User: The target is Conserved domain protein, from Lactobacillales, and the binder is a nanobody, numbered sequentially along its chain.
Target sequence: MWIEELPNGKYKFFERYKDPYTEKWRRVSVTLDSGSSRAKKEAQKLLDEKIENKLSNLKALIYFLQTSLTIGGDFIGKD
Starting nanobody, the first baseline: EVQLAESGGGLVEPGGSLRLSCAASGRKFDNIGMGWGRQAPGKQRELVATIGFFGRTAYVDSVKGRFTISRDNAKNTVYLQMNSLKPEDTAVYYCNADYFDGGGEEYDSWGQGTQVTVSS

Predicted complex (target, then binder):
């Protein structure tokens, strides 16, 4: 994580991660009203959650597309 | 502007270890995302490891479990411990700094590089 103070007085927090499915390095960010030690800890938590959500969504999408191409796009006997 | 100075490259046998160092200056260290990249002969430079100010790390699959990135915030220094080195790890290794200026521009800075050669 790293931090930048914006012209509007807010703080932008950044993180890099490797997307294992596209093999690209990506950035995520969050903006908070404070750059305090508490805000830095909260930002790290939010950034980690964003990364996990993005990786989980990509994994599920790739599995769905592969499964759909293999079985004609339908879920067998499921809602 | 960020200044990056790498050191610690050299010649090592397969299975050996090296530790790279990078001293950063010119910006507050918590304003910089740090990493290491490498460029093998005939290939594009690739980022292989990153480390955030609180120590969150990320790696490419080819180095996971063998390379460890770390940072010493008191010394403005990032390290890459490279263990179990393979001939395919042969490359120029570059320190990387990622940062955002207050005007909304994103920057990547790269050091001069240090040669790592893994050969019998």
């Amino acid at each position: 994580m790293w931090i930048e103070e914006l012209p509007n007085g807010k703080y932008k927090f950044f993180e890099r991660y490797k997307d294992p499915y596209t093999e690209k390095w990506r950035r995520v960010s969050v903006t908070l009203d404070s750059g305090s030690s508490r805000a830095k800890k909260e930002a790290q938590k939010l950034l980690d959650e964003k990364i996990e959500n993005k990786l989980s969504n990509l994994k599920a999408l790739i599995y769905f597309l592969q499964t759909s191409l293999t079985i004609g796009g339908d879920f067998i006997g499921k809602d | 502007e960020v200044q990056l100075a790498e050191s610690g490259g050299g010649l090592v046998e397969p299975g050996g270890s090296l530790r790279l160092s990078c001293a950063a200056s010119g910006r507050k260290f918590d304003n910089i995302g740090m990493g290491w990249g490498r460029q093998a002969p005939g290939k594009q430079r690739e980022l292989v490891a990153t480390i955030g100010f609180f120590g969150r790390t990320a790696y490419v699959d080819s180095v996971k479990g063998r390379f460890t990135i770390s940072r010493d915030n008191a010394k403005n220094t990032v390290y890459l411990q490279m263990n179990s080195l393979k001939p395919e790890d042969t490359a120029v290794y570059y320190c990387n700094a990622d940062y955002f200026d207050g005007g909304g521009e994103e920057y990547d800075s790269w050091g001069q590089g240090t040669q790592v050669t893994v050969s019998s």
All structures and binding outcomes discussed here are computed predictions, not laboratory measurements.
What do F53W in CDR2 and Y99F in CDR3 do together?

Expert: The pair is expected to reduce affinity greatly, so the baseline stays. In the baseline, F53 shares a backbone-to-backbone H-bond with the target's M1, while Y99 only grazes the target's W2. The double mutant gives no reliable pose, so its new contacts can't be read. Tryptophan's extra bulk may fit poorly beside M1, but the two mutations aren't separated.

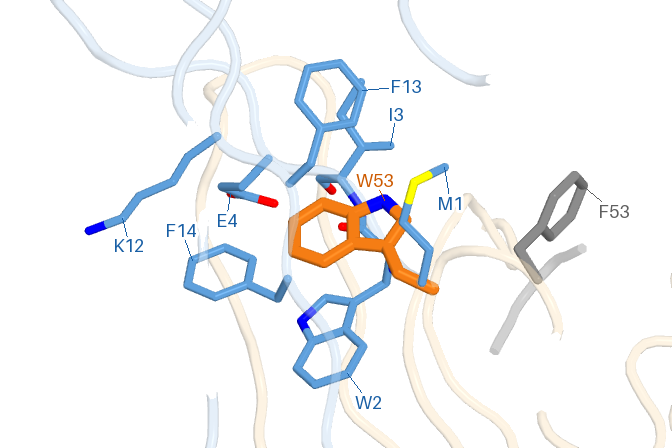
Close-up of F53W laid onto the earlier design's pose, with the old side chain gray, the new one orange and target residues, including M1, W2 and F14, blue. In every panel, a dashed line is a polar contact in that particular model; some don't hold up in repeat predictions, and the text doesn't count them.

User: From the same baseline, what about G33L in CDR1 with Y99R in CDR3?

Expert: Predicted binding is much weaker, and the baseline is kept. G33 uses its backbone to H-bond the target's R16, and Y99 lightly touches W2. Neither new side chain can be placed with confidence. Leucine adds bulk where glycine has no side chain, which may crowd the interface, though Y99R could equally be to blame.

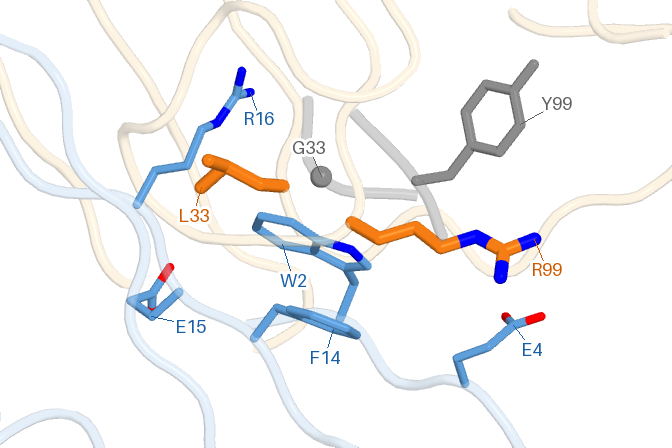
Close-up of G33L and Y99R laid onto the earlier design's pose, with target residues W2, E4, F14, E15 and R16.

User: And N31E, a single mutation in CDR1?

Expert: This design ranks far worse than the baseline, which doesn't change. The side chain of N31 H-bonds the backbone of the target's I3. Glutamate's placement is uncertain, so the fate of that bond is unknown. A likely problem is charge: I3 sits next to E4 in the target's chain, and a second acid nearby would be repelled.

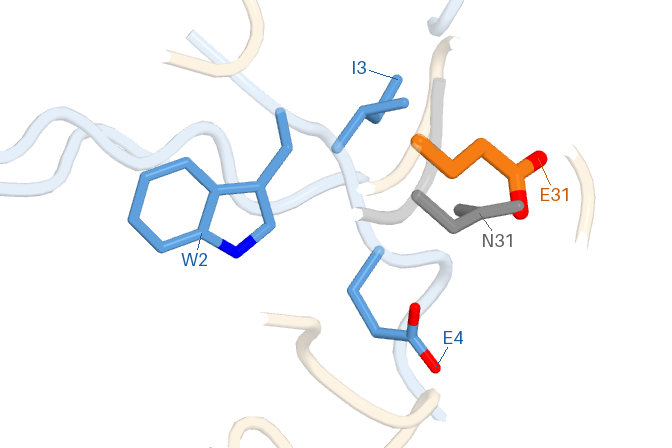
Close-up of N31E laid onto the earlier design's pose, with target residues W2, I3 and E4.

User: One position along in CDR1, what does I32E do to the baseline?

Expert: Predicted affinity falls sharply, so I32 stays. It makes only slight contact with the target's W2, and the model offers no dependable position for the glutamate. Replacing a greasy side chain with a charged one beside an aromatic residue is probably unfavorable, although so small a contact doesn't fully explain so large a drop.

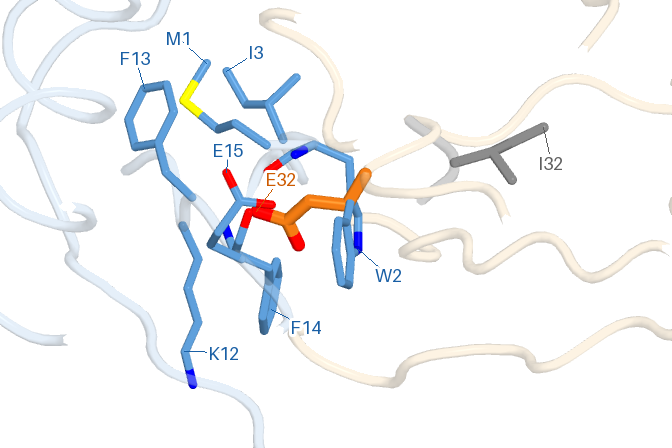
Close-up of I32E laid onto the earlier design's pose, with target residues including M1, W2, F13 and F14.

User: Next, D30A in CDR1 together with Y59R in CDR2?

Expert: The modelled interaction gets weaker, and the baseline holds. D30 forms a salt bridge with the target's K40, and also packs against I3 and shares a backbone-to-backbone H-bond with it. Y59 brushes K18 and W25. The mutant pose is unreliable, but alanine has no charge with which to pair with K40, a plausible cost. Y59R may contribute too.

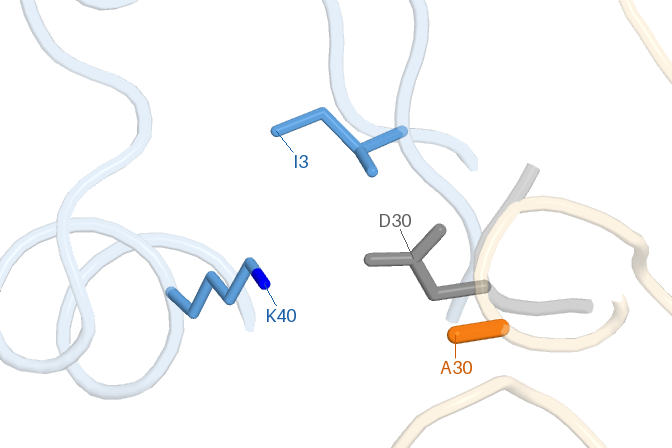
Close-up of D30A laid onto the earlier design's pose, with target residues I3 and K40.

User: What if the baseline takes R27K and G33Y, both in CDR1?

Expert: Together they are expected to reduce affinity, so neither is adopted. R27 forms a salt bridge with the target's E4, and G33 H-bonds R16 through its backbone. Lysine keeps the positive charge, whereas tyrosine puts a large ring where there was no side chain. Crowding at G33 is therefore a reasonable suspicion, but without a confident pose or separate tests it remains one.

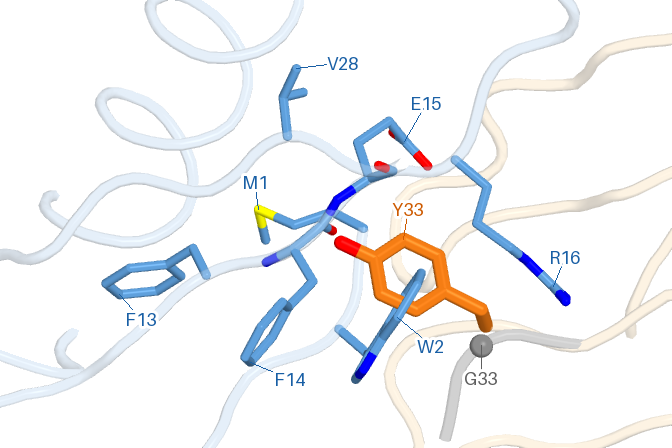
Close-up of G33Y laid onto the earlier design's pose, with target residues including W2, F14, E15 and R16.

User: G33V tests a smaller side chain there, by itself. How does it fare?

Expert: It ranks much worse than the baseline, which stands. Here the loss belongs to position 33 alone. The glycine's backbone H-bond to the target's R16 can't be checked in the mutant, whose pose is unsettled. Even valine's modest bulk may be too much at this spot.

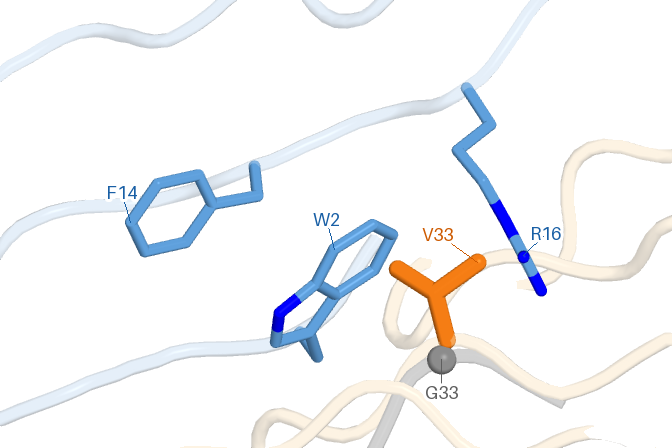
Close-up of G33V laid onto the earlier design's pose, with target residues W2, F14 and R16.

User: Still in CDR1, what about D30S plus G35A?

Expert: Predicted binding is far weaker, and the baseline remains. D30 brings the salt bridge to the target's K40 and the contacts with I3, while G35 just touches R16. No trustworthy mutant pose emerges. Serine is polar but uncharged, so it can't replace the salt bridge. G35A adds a methyl group, and its share of the loss is unknown.

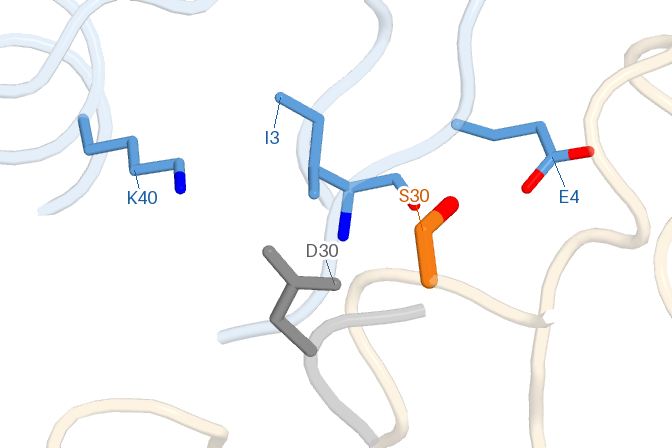
Close-up of D30S laid onto the earlier design's pose, with target residues I3, E4 and K40.

User: Moving to CDR3, what does G102F do?

Expert: The modelled interaction gets much weaker, so the glycine is retained. G102 H-bonds the target's E4 through its own backbone. Phenylalanine has no confident placement, and its large ring may not fit where the glycine sits so close to the target.

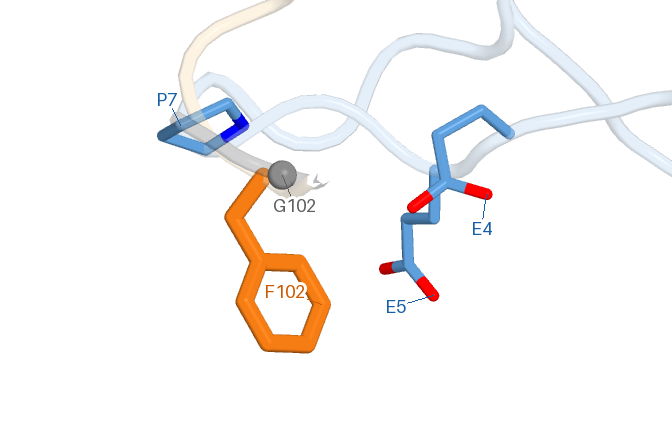
Close-up of G102F laid onto the earlier design's pose, with target residues E4, E5 and P7.

User: And its CDR3 neighbor, D101N?

Expert: This mutation is expected to enhance affinity, and the design becomes the new baseline. D101 lightly touches the target's E4, and N101 has no steady contact with the target at all. The gain therefore doesn't come from a new bond. More likely, removing the negative charge relieves repulsion between two acids.

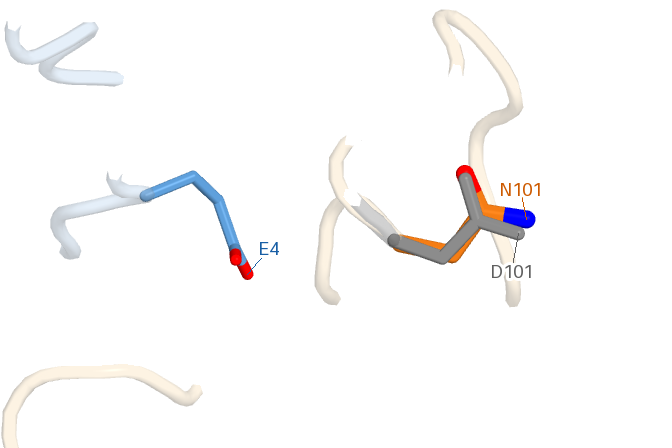
Close-up of D101N, with target residue E4.

User: With N101 in place, what does F53L in CDR2 do?

Expert: It ranks better, so L53 joins the baseline. The backbone-to-backbone H-bond with the target's M1 survives, and the leucine now packs against M1 as well. That greasy contact may outweigh two apparent costs elsewhere: N31 loses its H-bond to the backbone of I3, and the binder's D61 comes near the target's E23, a like charge.

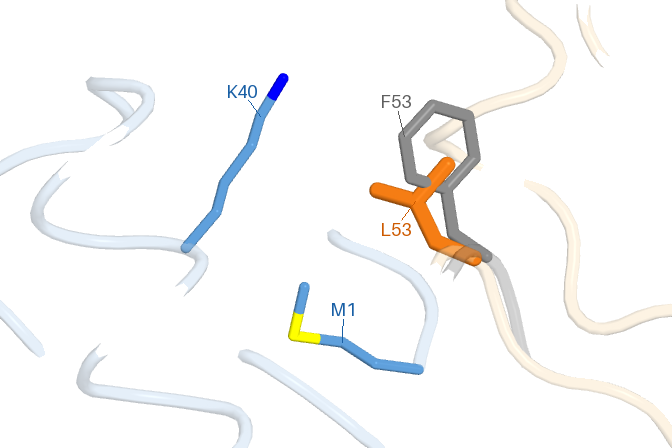
Close-up of F53L, with target residues M1 and K40.

User: Now T50Y in CDR2 and D98I in CDR3, made together?

Expert: Predicted affinity rises, and both mutations are carried forward. T50 packs against the target's R16 and W25. Y50 keeps those contacts, reaches W2 and E15, and H-bonds both E15 and the backbone of M1. D98 gives up salt bridges with R16 and R27 and a backbone H-bond to W2, yet I98 still packs on W2 and R16. Other bonds go too, including R27's salt bridge with E4. The tyrosine's larger, aromatic surface probably helps pay for these losses, but the pair was never split.

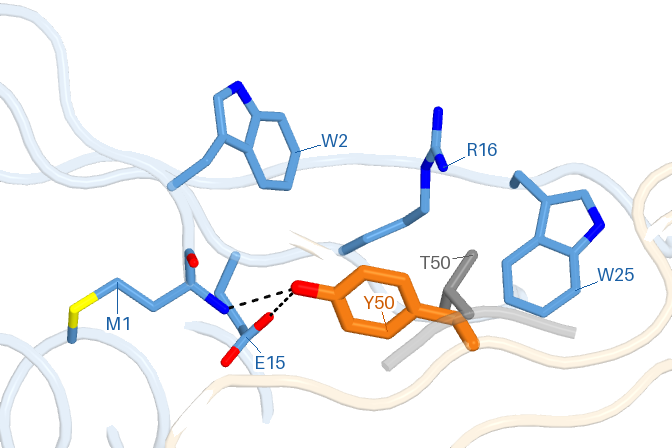
Close-up of T50Y, with target residues M1, W2, E15, R16 and W25.

User: On this baseline, what does Y99R do alone?

Expert: It is expected to reduce affinity greatly, so Y99 stays. The tyrosine does no more than graze the target's W2, and the arginine lacks a reliable pose. Swapping an aromatic ring for a charged chain beside W2 may hurt, but the listed contacts don't account for the size of the loss.

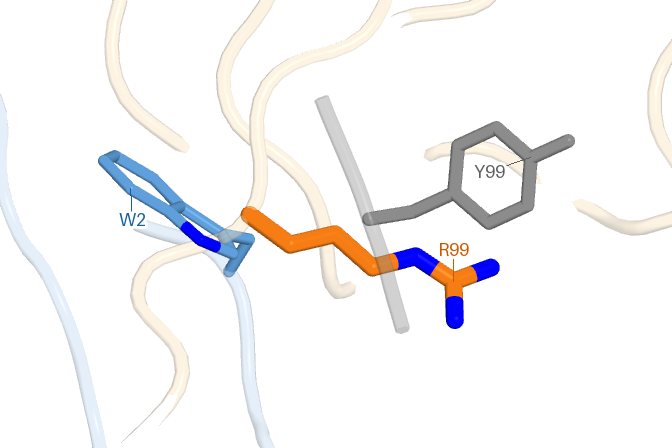
Close-up of Y99R laid onto the earlier design's pose, with target residue W2.

User: And G33R in CDR1?

Expert: Predicted binding is much weaker, leaving the baseline as it was. In this baseline G33 no longer H-bonds R16; it lightly touches the target's M1 and W2. Arginine is long and charged, and the model can't place it confidently. Lack of room is again the simplest inference.

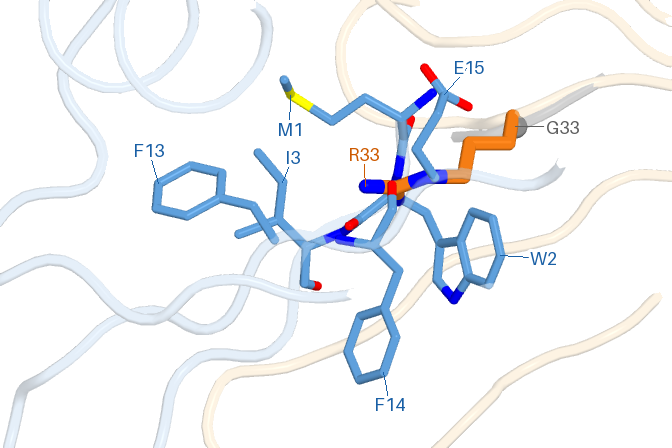
Close-up of G33R laid onto the earlier design's pose, with target residues including M1, W2, F14 and E15.

User: What happens with I98P in CDR3?

Expert: The design ranks worse, so I98 is kept. Isoleucine packs on the target's W2 and R16, while proline retains only W2. Nearby, F100 stops packing on W2 and E106 loses its H-bond to W2, although N31 gains a backbone-to-backbone H-bond with I3. Proline's smaller greasy surface probably grips less well.

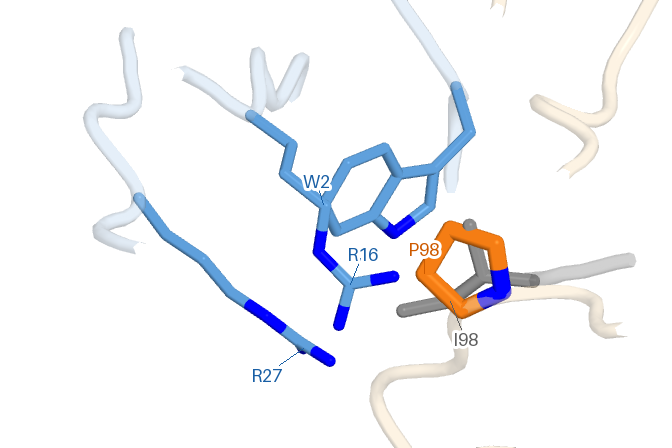
Close-up of I98P, with target residues W2, R16 and R27.

User: In CDR2, what does L53F do to this baseline?

Expert: Predicted affinity is essentially unchanged, and L53 remains. Leucine packs against the target's M1, and phenylalanine merely touches it. That lost packing has no visible cost here, so leucine's earlier advantage over phenylalanine may depend on the rest of the interface.

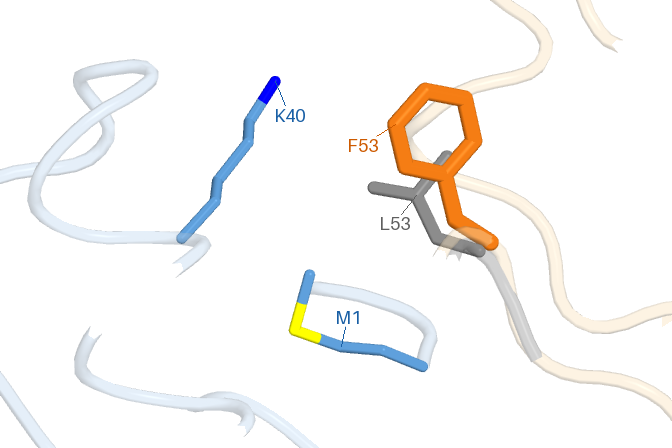
Close-up of L53F, with target residues M1 and K40.

User: And F100L in CDR3?

Expert: The modelled interaction gets far weaker, so F100 stays. Phenylalanine packs on the target's W2, I3, E4 and F14; leucine only skims W2 and E4. E106 also loses its H-bond to W2, and a new backbone-to-backbone H-bond between N31 and I3 doesn't compensate. The smaller, non-aromatic side chain seems unable to fill the same space.

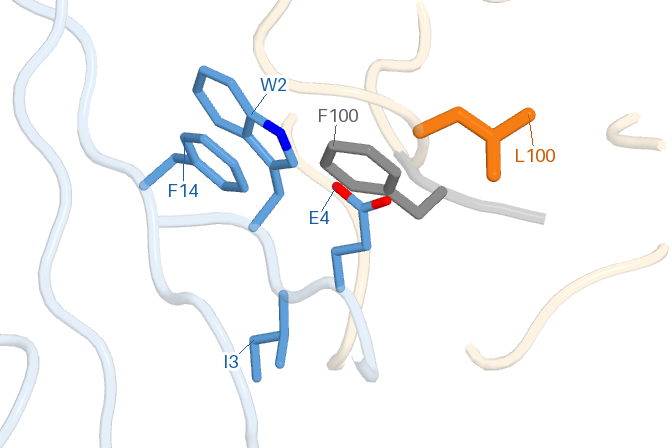
Close-up of F100L, with target residues W2, I3, E4 and F14.

User: What if F100L is combined with F54Y in CDR2?

Expert: This pair also ranks far worse, and the baseline is unchanged. F54 packs on the target's M1, K40, K41 and Q44, while F100 covers W2, I3, E4 and F14. The mutant pose is not dependable. Since F100L alone is already very damaging, losing that aromatic ring could explain the result, and F54Y can't be judged.

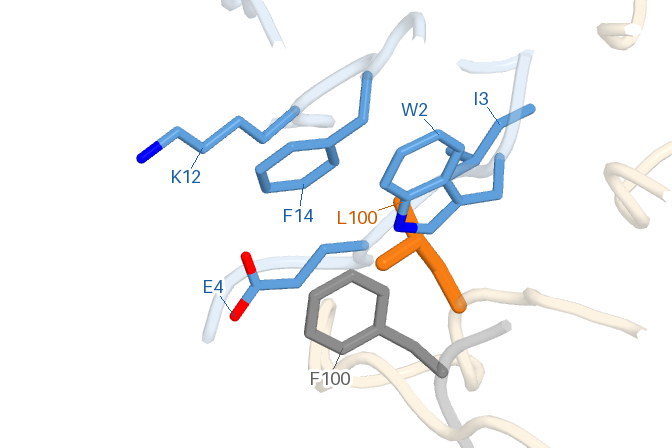
Close-up of F100L laid onto the earlier design's pose, with target residues W2, I3, E4, K12 and F14.

User: Which design is best overall, and what does this target want from a binder?

Expert: The best design carries T50Y, F53L, D98I and D101N, and its predicted binding is far stronger than the starting nanobody's.
Best design: EVQLAESGGGLVEPGGSLRLSCAASGRKFDNIGMGWGRQAPGKQRELVAYIGLFGRTAYVDSVKGRFTISRDNAKNTVYLQMNSLKPEDTAVYYCNAIYFNGGGEEYDSWGQGTQVTVSS

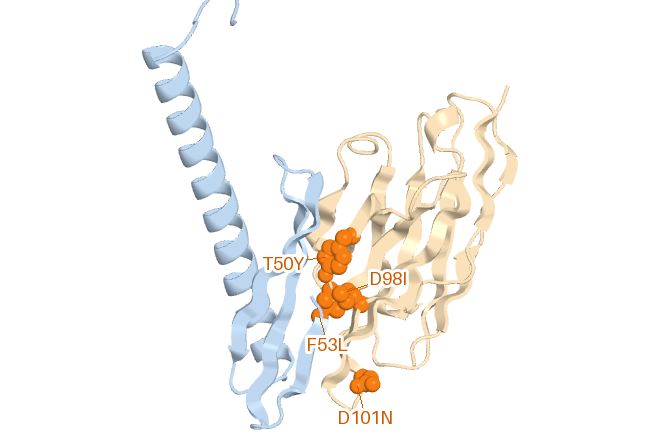
The whole final complex, with the target pale blue, the binder pale orange and the side chains that differ from the start shown as orange spheres.

The predictions favor a greasy, partly aromatic surface in CDR2 and CDR3, framed by matched charges. F100 is the clearest case: it needs a large aromatic ring against the target's W2, I3, E4 and F14, and leucine falls short. Position 98 suits isoleucine better than proline, and position 50 suits tyrosine, though T50Y and D98I were only credited together. At position 53, a greasy side chain beside M1 works, with leucine or phenylalanine about equal in the later baseline. F54 packs on M1 and the K40, K41 and Q44 stretch, but its only substitution was tested alongside F100L.

Charge should complement the target. In the final model, D30 pairs with K40, R56 with D48, E106 with R27 and D108 with R16. Replacing D30 coincided with weaker predictions, always alongside a second mutation. Near E4, acids look unwelcome: removing one at D101 helps, and adding one at N31 hurts.

The predictions advise against any side chain at G33, where valine and arginine each fail alone, and against phenylalanine at G102, glutamate at I32 or arginine at Y99.